Mutating an antibody Fv against a bacterial AbiEi antitoxin

This site on AbiEi, a transcriptional regulator and the antitoxin of a bacterial type IV toxin-antitoxin system, mixes acidic side chains with exposed hydrophobic groups and loop backbone. A binder has to cover the nonpolar surface while replacing the hydrogen bonds that polar groups lose when water is displaced.

Target sequence: MVVIALEENQKYYTTGELKDRGYSYYKIGRMEENGQLHRINRTTYENLSYKGDENDFINAAAYVPDGVICLMSAARYYGLTNFLPDVVDIAIDRKKKVSTLPSWPEIKIFYFDPSRMDTGVTEITEGGDSFRIFDIEKTVVDIIYYRNKIGIEETSEVLRNYLKRQDRQIDRLYTYAKMLRCESIVRTYLEVLVS

Starting Fv: VH: EVQLVESGGGVVQPGGSLRLSCAVSGFTISKYNMHWVRQAPGKGLDWVSLIMYSLGMKYYADSVKGRFTISRDSSKNSLYLQMNSLRTEDTALYYCAKSPNPKPSRSRSPLDIWGQGTMVTVSS VL: DIQMTQSPSSLSASVGDRVTITCRASQSIRSYLNWYQQKPGKAPKLLIYVASNLQSGVPSRFSGSGSGTDFTLTISSLQPEDFATYYCQQVYYIPLTFGPGTKVDIK

Modelled complex:
């Protein structure tokens, strides 16, 4: 009978989370009819009473829950590029299916091999929501790996900015490069840019 | 209906501080990218700072980085620029400006609505 | 930083003339270029966004073109109210650099 109110700082709820807060399937249906919830996919609802700031990564993660923010979107998050892209780059296991994507933000899907998906993943929480993103070193390695799709000048900018960071971990960078079988090209970029 | 009104300008000595405000009406500030742009007397436009709608990401021109801080307050529907360690070259008319809502448009970069500016003079 | 240049720095023209102003970026900005008009004592006004899209309420005599590094603003038939300074701005890469401006005087 007693329900736990939805948080104004949480934008997305799964059906399970709503049930855990005491909402029946009937109550959820009523809330959708009354404009309090909006179903975005089979398991997830948008809280239309949300009062927090917009976060394109949280929005993208709600539509691609198995995804990890990657490449130039991650690079911008870490301050490795001054490029202002209009899309959210998301990596997903190439064996997984992507459901209906939103009209906004625009999501660009990159299909990674399963072994590449587990390396260097971190989770960021903002209010009641979260998204997954590759860490700084994994982001740099992935950009070098995908340099032909990204572009050589964009790749070089990211690496130069990475090398300026006080918190850079060169040993971790090479560990990831070895795991992804691109240690040689990573060393080449480092030697050119530091010389 | 849409208005941006800057305030907080004035005369200050080098090394001093000022806080500029931009009161916003006709839209919700947190849904738009917001900018500060300045123009020294008789000179061109000089981009100063941006706060993005998404994640509240903040960006600065190199000339002000570390000295200026952009912020917004959704409850007051206002944009701010905290200016510290002011220099004579910071003397300018300071505009706040808004970019269009990216939904449903993908264009989020042009400065479609501008305020009238507030004058900052840094002199001994 | 991306350097923006404009040409000419100033010009004088008669009502009815076709006026062309150019803007050049130091590296490719694809089509992420805006044009603004500023009259003395007034805030800038957006004319063109994304190189060629006319902002709502801007007269059709204004048009924009270009991509990559070279961009053009054209006024097909200059009017007395077009006396102003015109700025381009790139919005591809932080800092969001303005050009130095082109002053248009009416003869």
């Amino acid at each position: 009978m007693v329900v736990i109110a939805l948080e104004e700082n949480q934008k997305y709820y799964t059906t399970g989370e709503l049930k855990d807060r005491g909402y029946s399937y009937y109550k959820i249906g009523r809330m959708e009819e009354n404009g309090q919830l909006h179903r975005i996919n089979r398991t997830t609802y948008e809280n239309l009473s949300y009062k927090g700031d917009e976060n394109d990564f949280i929005n993208a993660a709600a539509y691609v829950p198995d995804g990890v923010i990657c490449l130039m979107s991650a690079a911008r998050y870490y301050g490795l590029t001054n490029f202002l892209p209009d899309v959210v780059d998301i990596a997903i296991d190439r064996k997984k299916k992507v459901s209906t994507l939103p009209s906004w933000p625009e999501i660009k899907i990159f299909y990674f091999d399963p072994s590449r998906m587990d390396t260097g993943v971190t989770e960021i929480t903002e209010g009641g929501d979260s998204f997954r993103i590759f860490d700084i070193e994994k982001t740099v390695v992935d950009i070098i790996y995908y340099r032909n799709k990204i572009g050589i000048e964009e790749t070089s900018e990211v690496l130069r900015n990475y090398l300026k960071r006080q918190d850079r971990q060169i040993d971790r960078l090479y560990t990831y490069a070895k795991m992804l079988r691109c240690e040689s090209i990573v060393r080449t970029y480092l030697e050119v840019l530091v010389s | 209906e849409v208005q941006l009104v800057e305030s907080g300008g004035g005369v200050v000595q080098p090394g001093g501080s000022l806080r500029l405000s931009c009161a916003v009406s006709g839209f919700t500030i947190s849904k738009y990218n917001m900018h500060w742009v300045r123009q020294a007397p008789g000179k061109g436009l000089d981009w100063v700072s941006l706060i993005m709608y998404s994640l509240g990401m903040k960006y600065y021109a190199d000339s002000v980085k570390g000295r200026f801080t952009i912020s917004r307050d959704s409850s007051k529907n206002s944009l701010y620029l905290q200016m510290n360690s002011l220099r004579t070259e910071d003397t300018a008319l300071y505009y706040c400006a808004k970019s269009p809502n990216p939904k449903p448009s993908r264009s989020r970069s042009p400065l479609d609505i501008w305020g009238q500016g507030t004058m900052v003079t840094v002199s001994s | 930083d991306i350097q923006m240049t404009q040409s000419p720095s100033s010009l004088s023209a008669s009502v009815g003339d076709r006026v062309t102003i150019t803007c050049r970026a130091s590296q490719s900005i694809r089509s992420y270029l805006n044009w603004y008009q500023q009259k003395p004592g007034k805030a800038p006004k957006l004319l063109i966004y994304v190189a060629s899209n006319l902002q709502s309420g801007v007269p059709s005599r204004f048009s924009g073109s270009g991509s990559g590094t070279d961009f053009t603003l054209t006024i097909s038939s200059l009017q007395p109210e077009d006396f102003a300074t015109y700025y381009c701005q790139q919005v591809y890469y932080i800092p969001l650099t303005f050009g130095p401006g082109t002053k248009v005087d009416i003869k």

All structures, and all gains, losses and ties in binding, are computed rather than measured. HC and LC mark the binder's heavy and light chains, each numbered sequentially. The reference is the best design so far, initially the starting Fv.

Trial 1. LC Val91Met leaves predicted affinity about level. Either side chain in this CDR-L3 position only grazes target Leu84. Elsewhere, HC Lys31 gains a salt bridge to target Glu54, while HC Arg106 and Arg108 lose theirs. The mutation is dropped.

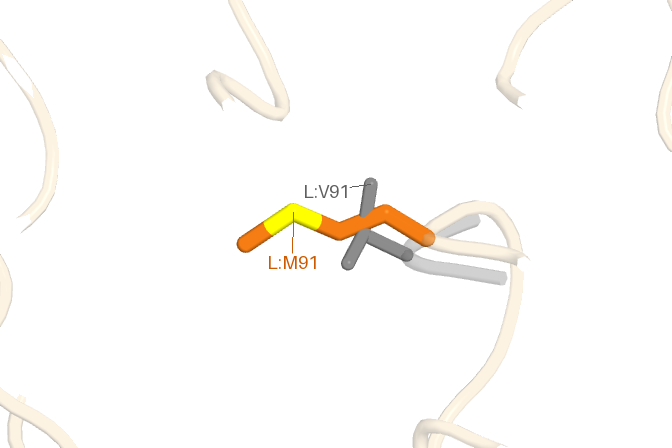
LC Val91Met has no target residue near enough to draw; close-ups show old side chains gray, new ones orange and target residues blue. Each close-up shows one of several predicted models, with close polar atoms joined by dashes; the description keeps to bonds found in a majority of the models.

Trial 2. HC Leu55Gly is predicted to impair binding severely. In CDR-H2, the leucine rests against target Asn55 and Phe57, and its backbone hydrogen-bonds to that of target Glu54. The variant cannot be placed reliably; glycine's flexibility may unsettle this backbone pairing.

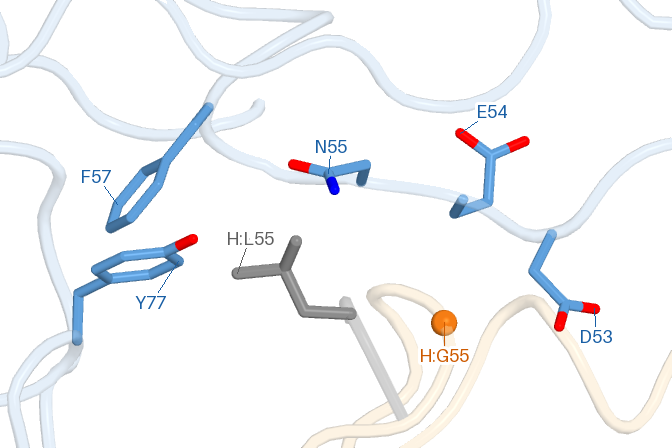
HC Leu55Gly with target Asp53, Glu54, Asn55, Phe57 and Tyr77.

Trial 3. HC Tyr53Val with LC Leu96Lys greatly underperforms in silico. The tyrosine hydrogen-bonds to target Asp56 and Trp104, and the leucine skims target Leu84. No dependable complex emerges. Losing the tyrosine's bonds or putting charge beside a nonpolar residue could each be responsible.

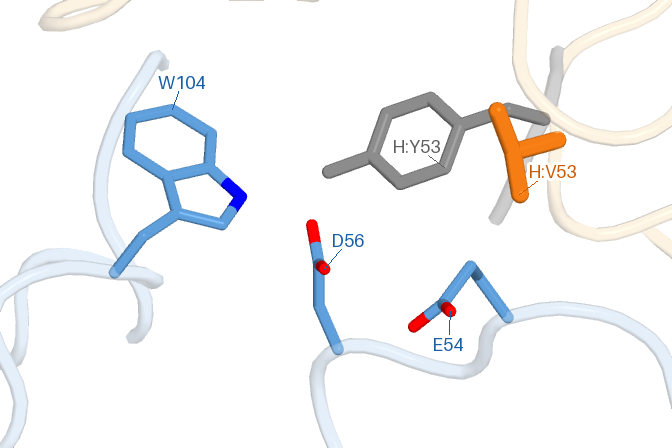
HC Tyr53Val, overlaid on the earlier design's pose, with target Glu54, Asp56 and Trp104.

Trial 4. With HC Ser54Gly and HC Met57Val, predicted affinity is much lower. The serine hydrogen-bonds to the backbone of target Asp56, whereas the methionine hardly reaches target Arg76 and Tyr77. The variant's placement is uncertain. The missing hydroxyl is a plausible cause, but it is not tested alone.

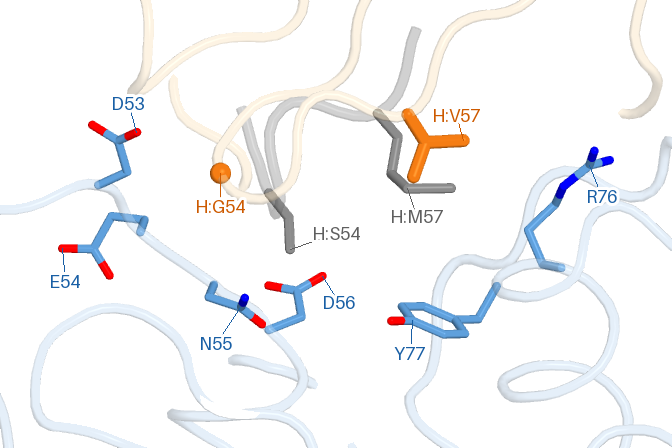
HC Ser54Gly and Met57Val with target Asp53 through Asp56, Arg76 and Tyr77.

Trial 5. HC Leu55Arg is predicted to improve binding and becomes the reference. Arginine preserves the backbone bond to target Glu54 and the contact with Asn55 and Phe57, and adds a salt bridge to target Asp56. That aspartate also gains a hydrogen bond from HC Ser54 while losing HC Tyr53 and Arg108 as partners. A positive side chain probably suits this acidic stretch.

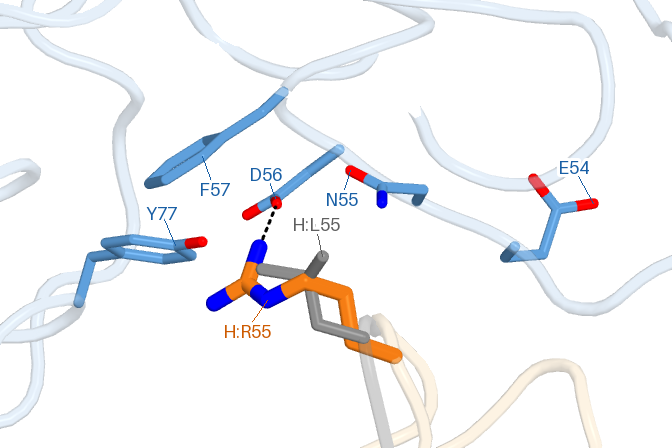
HC Leu55Arg with target Glu54, Asn55, Asp56 and Phe57.

Trial 6. HC Met57Glu with HC Arg106Lys outperforms the reference in silico, and both are carried forward. Neither old residue holds a lasting contact; now the glutamate brushes target Arg76 and the lysine brushes target Asp86. HC Tyr53 recovers its hydrogen bond to target Asp56, as the new bonds from trial 5 disappear. Both mutations bring opposite charges near each other, which may help, but their shares cannot be separated.

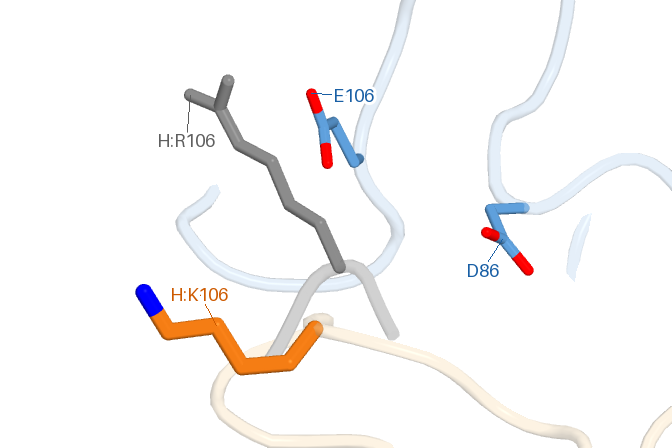
HC Arg106Lys with target Asp86 and Glu106.

Trial 7. LC Tyr93Ile makes little difference to predicted affinity and is not kept. Isoleucine stays against target Asn82 but gives up the tyrosine's contact with target Phe83, suggesting that this ring contact is dispensable.

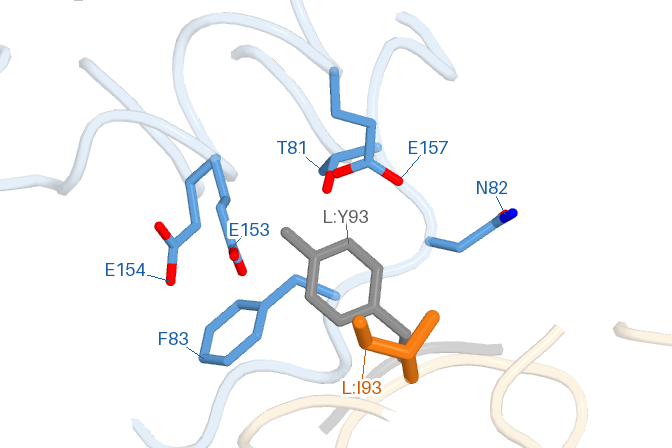
LC Tyr93Ile with target Asn82, Phe83, Glu154 and Glu157.

Trial 8. HC Glu57Tyr with HC Tyr59Phe lowers predicted affinity. The new tyrosine makes faint contact with target Tyr77 instead of Arg76, and phenylalanine leans on target Arg76 without the former hydrogen bond. HC Ser54 also replaces HC Tyr53 in bonding to the target Asp56 side chain. Both mutations remove a polar neighbour of the arginine, a possible reason for the loss.

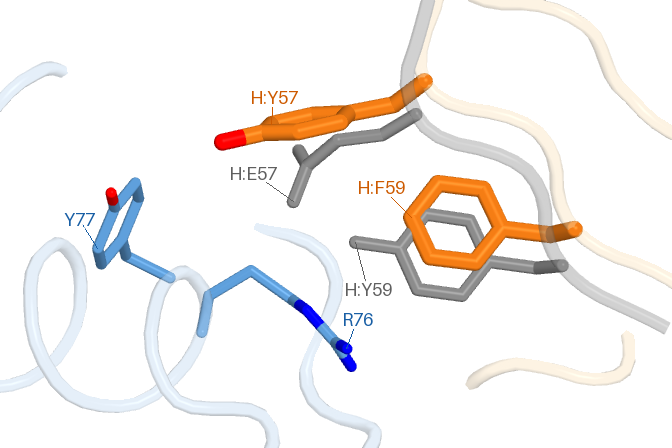
HC Glu57Tyr and Tyr59Phe with target Arg76 and Tyr77.

Trial 9. HC Lys103Arg ties with the reference in silico, so lysine stays. Both residues lie against target Trp104 from CDR-H3, and either long cationic chain apparently suits the indole ring.

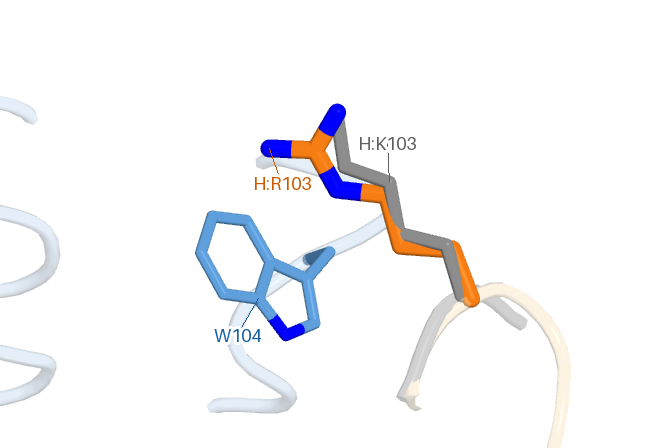
HC Lys103Arg with target Trp104.

Trial 10. For HC Arg55Pro, predicted affinity is far lower. Arginine pairs its backbone with that of target Glu54, while the variant has no trustworthy placement. Proline lacks an amide hydrogen and restricts backbone geometry, either of which could disrupt the pairing.

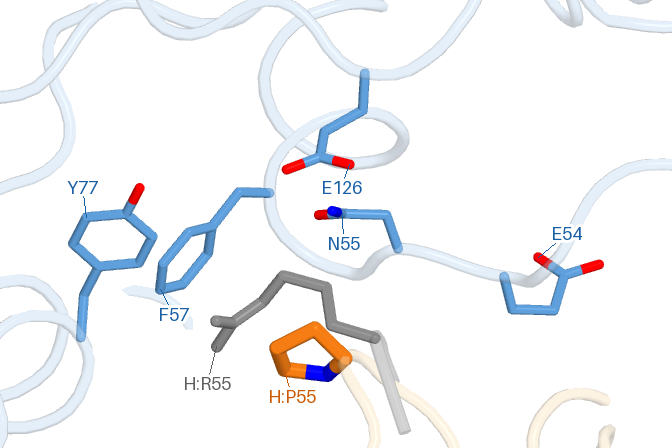
HC Arg55Pro with target Glu54, Asn55, Phe57, Tyr77 and Glu126.

Trial 11. HC Ser54Ala with HC Ser105Tyr is predicted to impair binding sharply. Alanine sits against target Asp56 and Trp104 but cannot make serine's hydrogen bond to the Asp56 backbone. HC Tyr53 also loses hold of that aspartate, although HC Arg55 gains a salt bridge to it. HC position 105 has no persistent contact before or after, so suspicion falls on the hydroxyl at HC 54, though an effect on CDR-H3 shape remains possible.

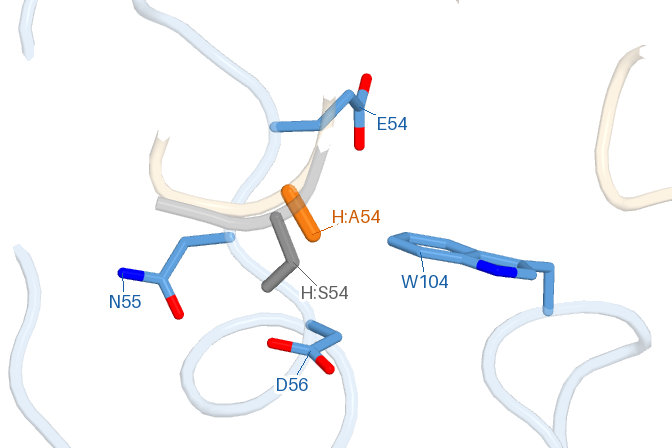
HC Ser54Ala with target Glu54, Asn55, Asp56 and Trp104.

Trial 12. After HC Ser107Lys, predicted affinity is essentially unchanged, and the reference stands. Serine just reaches target Asp86, and lysine finds no stable partner. A nearby acid does not guarantee a salt bridge.

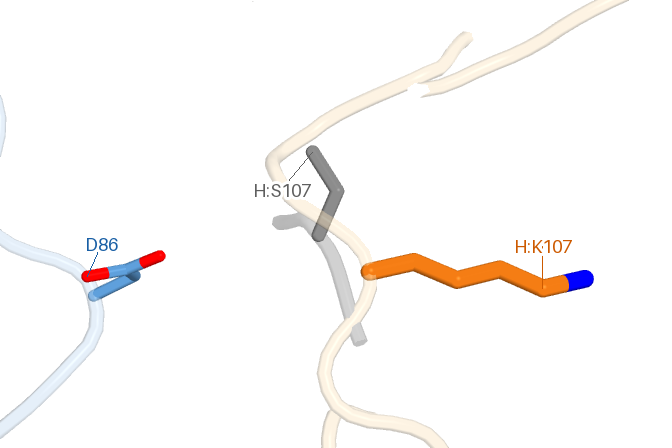
HC Ser107Lys with target Asp86.

Trial 13. LC Tyr92Leu with LC Ile94Leu performs on a par with the reference in silico and is set aside. Their backbone bonds to target Leu84 and Asn82 survive, as does contact with target Phe83. The hydrogen bond to target Glu154 passes from LC position 92 to LC Tyr93, and LC Leu94 settles against target Asn82 and Leu84. Reliance on backbone pairing may explain this loop's tolerance.

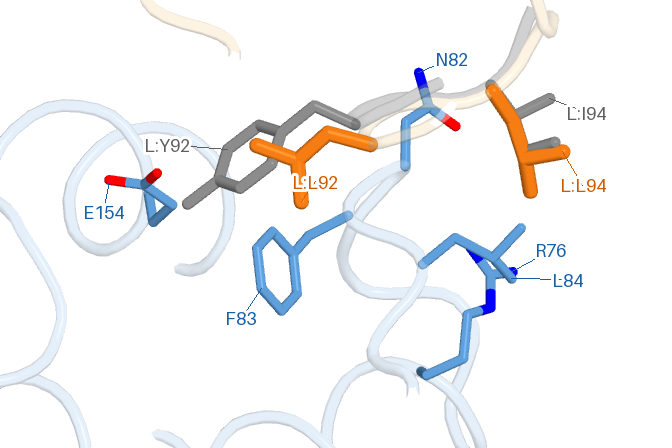
LC Tyr92Leu and Ile94Leu with target Asn82, Phe83, Leu84 and Glu154.

Trial 14. HC Glu57Tyr with LC Ser28Asn underperforms by a wide margin in silico. Tyrosine trades light contact with target Arg76 for light contact with target Phe57 and Tyr77, while LC position 28 stays at the fringe of target Glu153. HC Tyr53 again loses its hydrogen bond to target Asp56, and HC Arg55 gains a salt bridge to target Glu126. The echo of trial 8 implicates HC Glu57Tyr without isolating it; the contacts do not explain the larger drop.

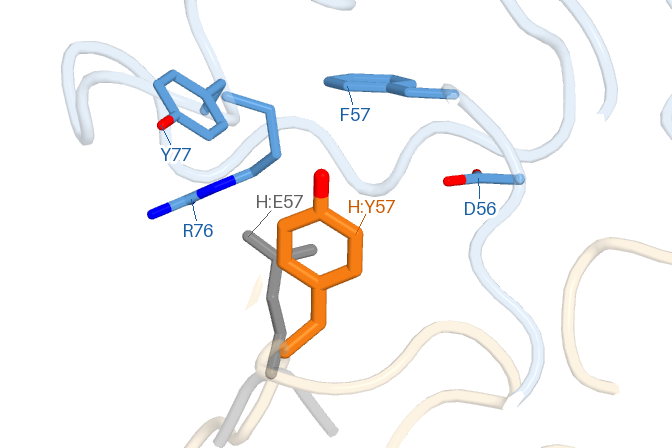
HC Glu57Tyr with target Asp56, Phe57, Arg76 and Tyr77.

Trial 15. HC Tyr53Thr with HC Ser54Gly gives much lower predicted affinity. The hydrogen bonds to target Asp56 and Trp104 give way to glancing contacts. HC Arg72 also loses its salt bridge to target Asp53, and HC Pro102 leaves target Trp104. Shrinking both side chains appears to loosen the surrounding interface.

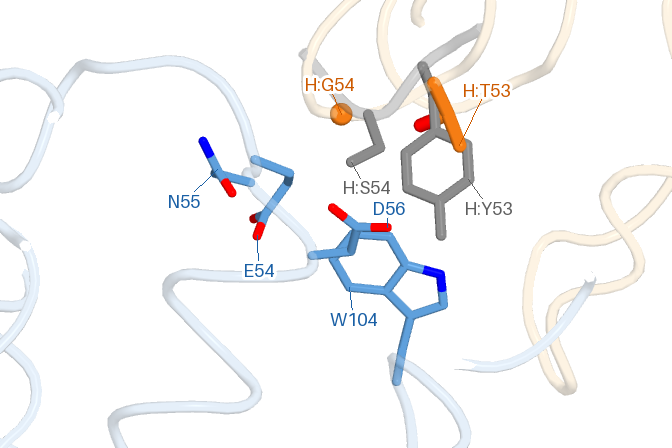
HC Tyr53Thr and Ser54Gly with target Glu54, Asn55, Asp56 and Trp104.

Trial 16. HC Arg55Ala with LC Tyr92His is predicted to leave binding much as it is, and neither is adopted. Alanine loses contact with target Asn55 and Phe57 but keeps the backbone bond to Glu54. Histidine keeps its contact with target Phe83 and backbone bond to Leu84, although target Glu154 loses its bonds to this position and LC Arg30. At both sites, backbone pairing seems to matter more than the side chain.

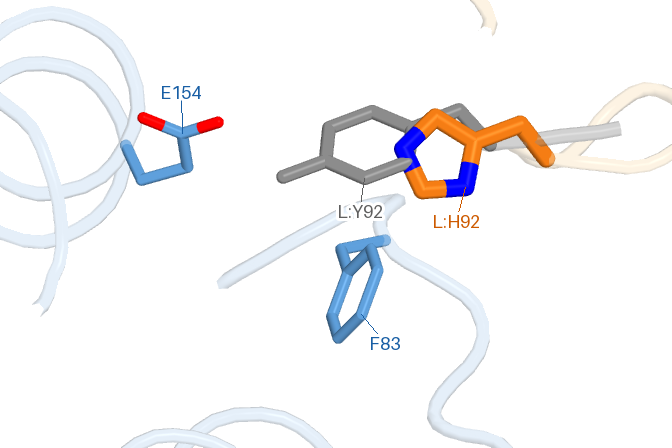
LC Tyr92His with target Phe83 and Glu154.

The best design comes from trial 6 and carries HC Leu55Arg, Met57Glu and Arg106Lys. Its predicted affinity is far higher than that of the starting Fv, and its interface is modelled with confidence.

Final Fv: VH: EVQLVESGGGVVQPGGSLRLSCAVSGFTISKYNMHWVRQAPGKGLDWVSLIMYSRGEKYYADSVKGRFTISRDSSKNSLYLQMNSLRTEDTALYYCAKSPNPKPSKSRSPLDIWGQGTMVTVSS VL: DIQMTQSPSSLSASVGDRVTITCRASQSIRSYLNWYQQKPGKAPKLLIYVASNLQSGVPSRFSGSGSGTDFTLTISSLQPEDFATYYCQQVYYIPLTFGPGTKVDIK

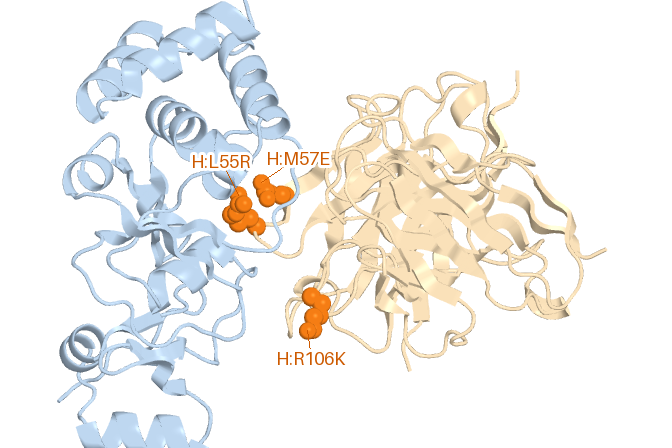
The final complex, with the target pale blue, the binder pale orange and side chains that differ from the start as orange spheres.

The predictions favor a binder anchored by CDR-H2. HC Tyr53 supplies a hydrogen-bonding aromatic for target Asp56 and Trp104, and HC Ser54 a small hydroxyl for the Asp56 backbone. HC position 55 needs to pair its backbone with target Glu54: arginine is preferred to leucine, and alanine appears tolerated. Polar HC Glu57 and Tyr59 are favored beside target Arg76, with HC Lys106 near target Asp86, though this evidence comes from paired mutations.

HC position 103 accepts lysine or arginine against target Trp104. LC positions 92 and 94 bond to the backbone of target Leu84 and Asn82 and allow some side-chain variety. The changes to avoid are glycine or proline at HC 55, smaller side chains at HC 53 and 54, and probably tyrosine at HC 57. Charge at LC 96, beside target Leu84, is also suspect.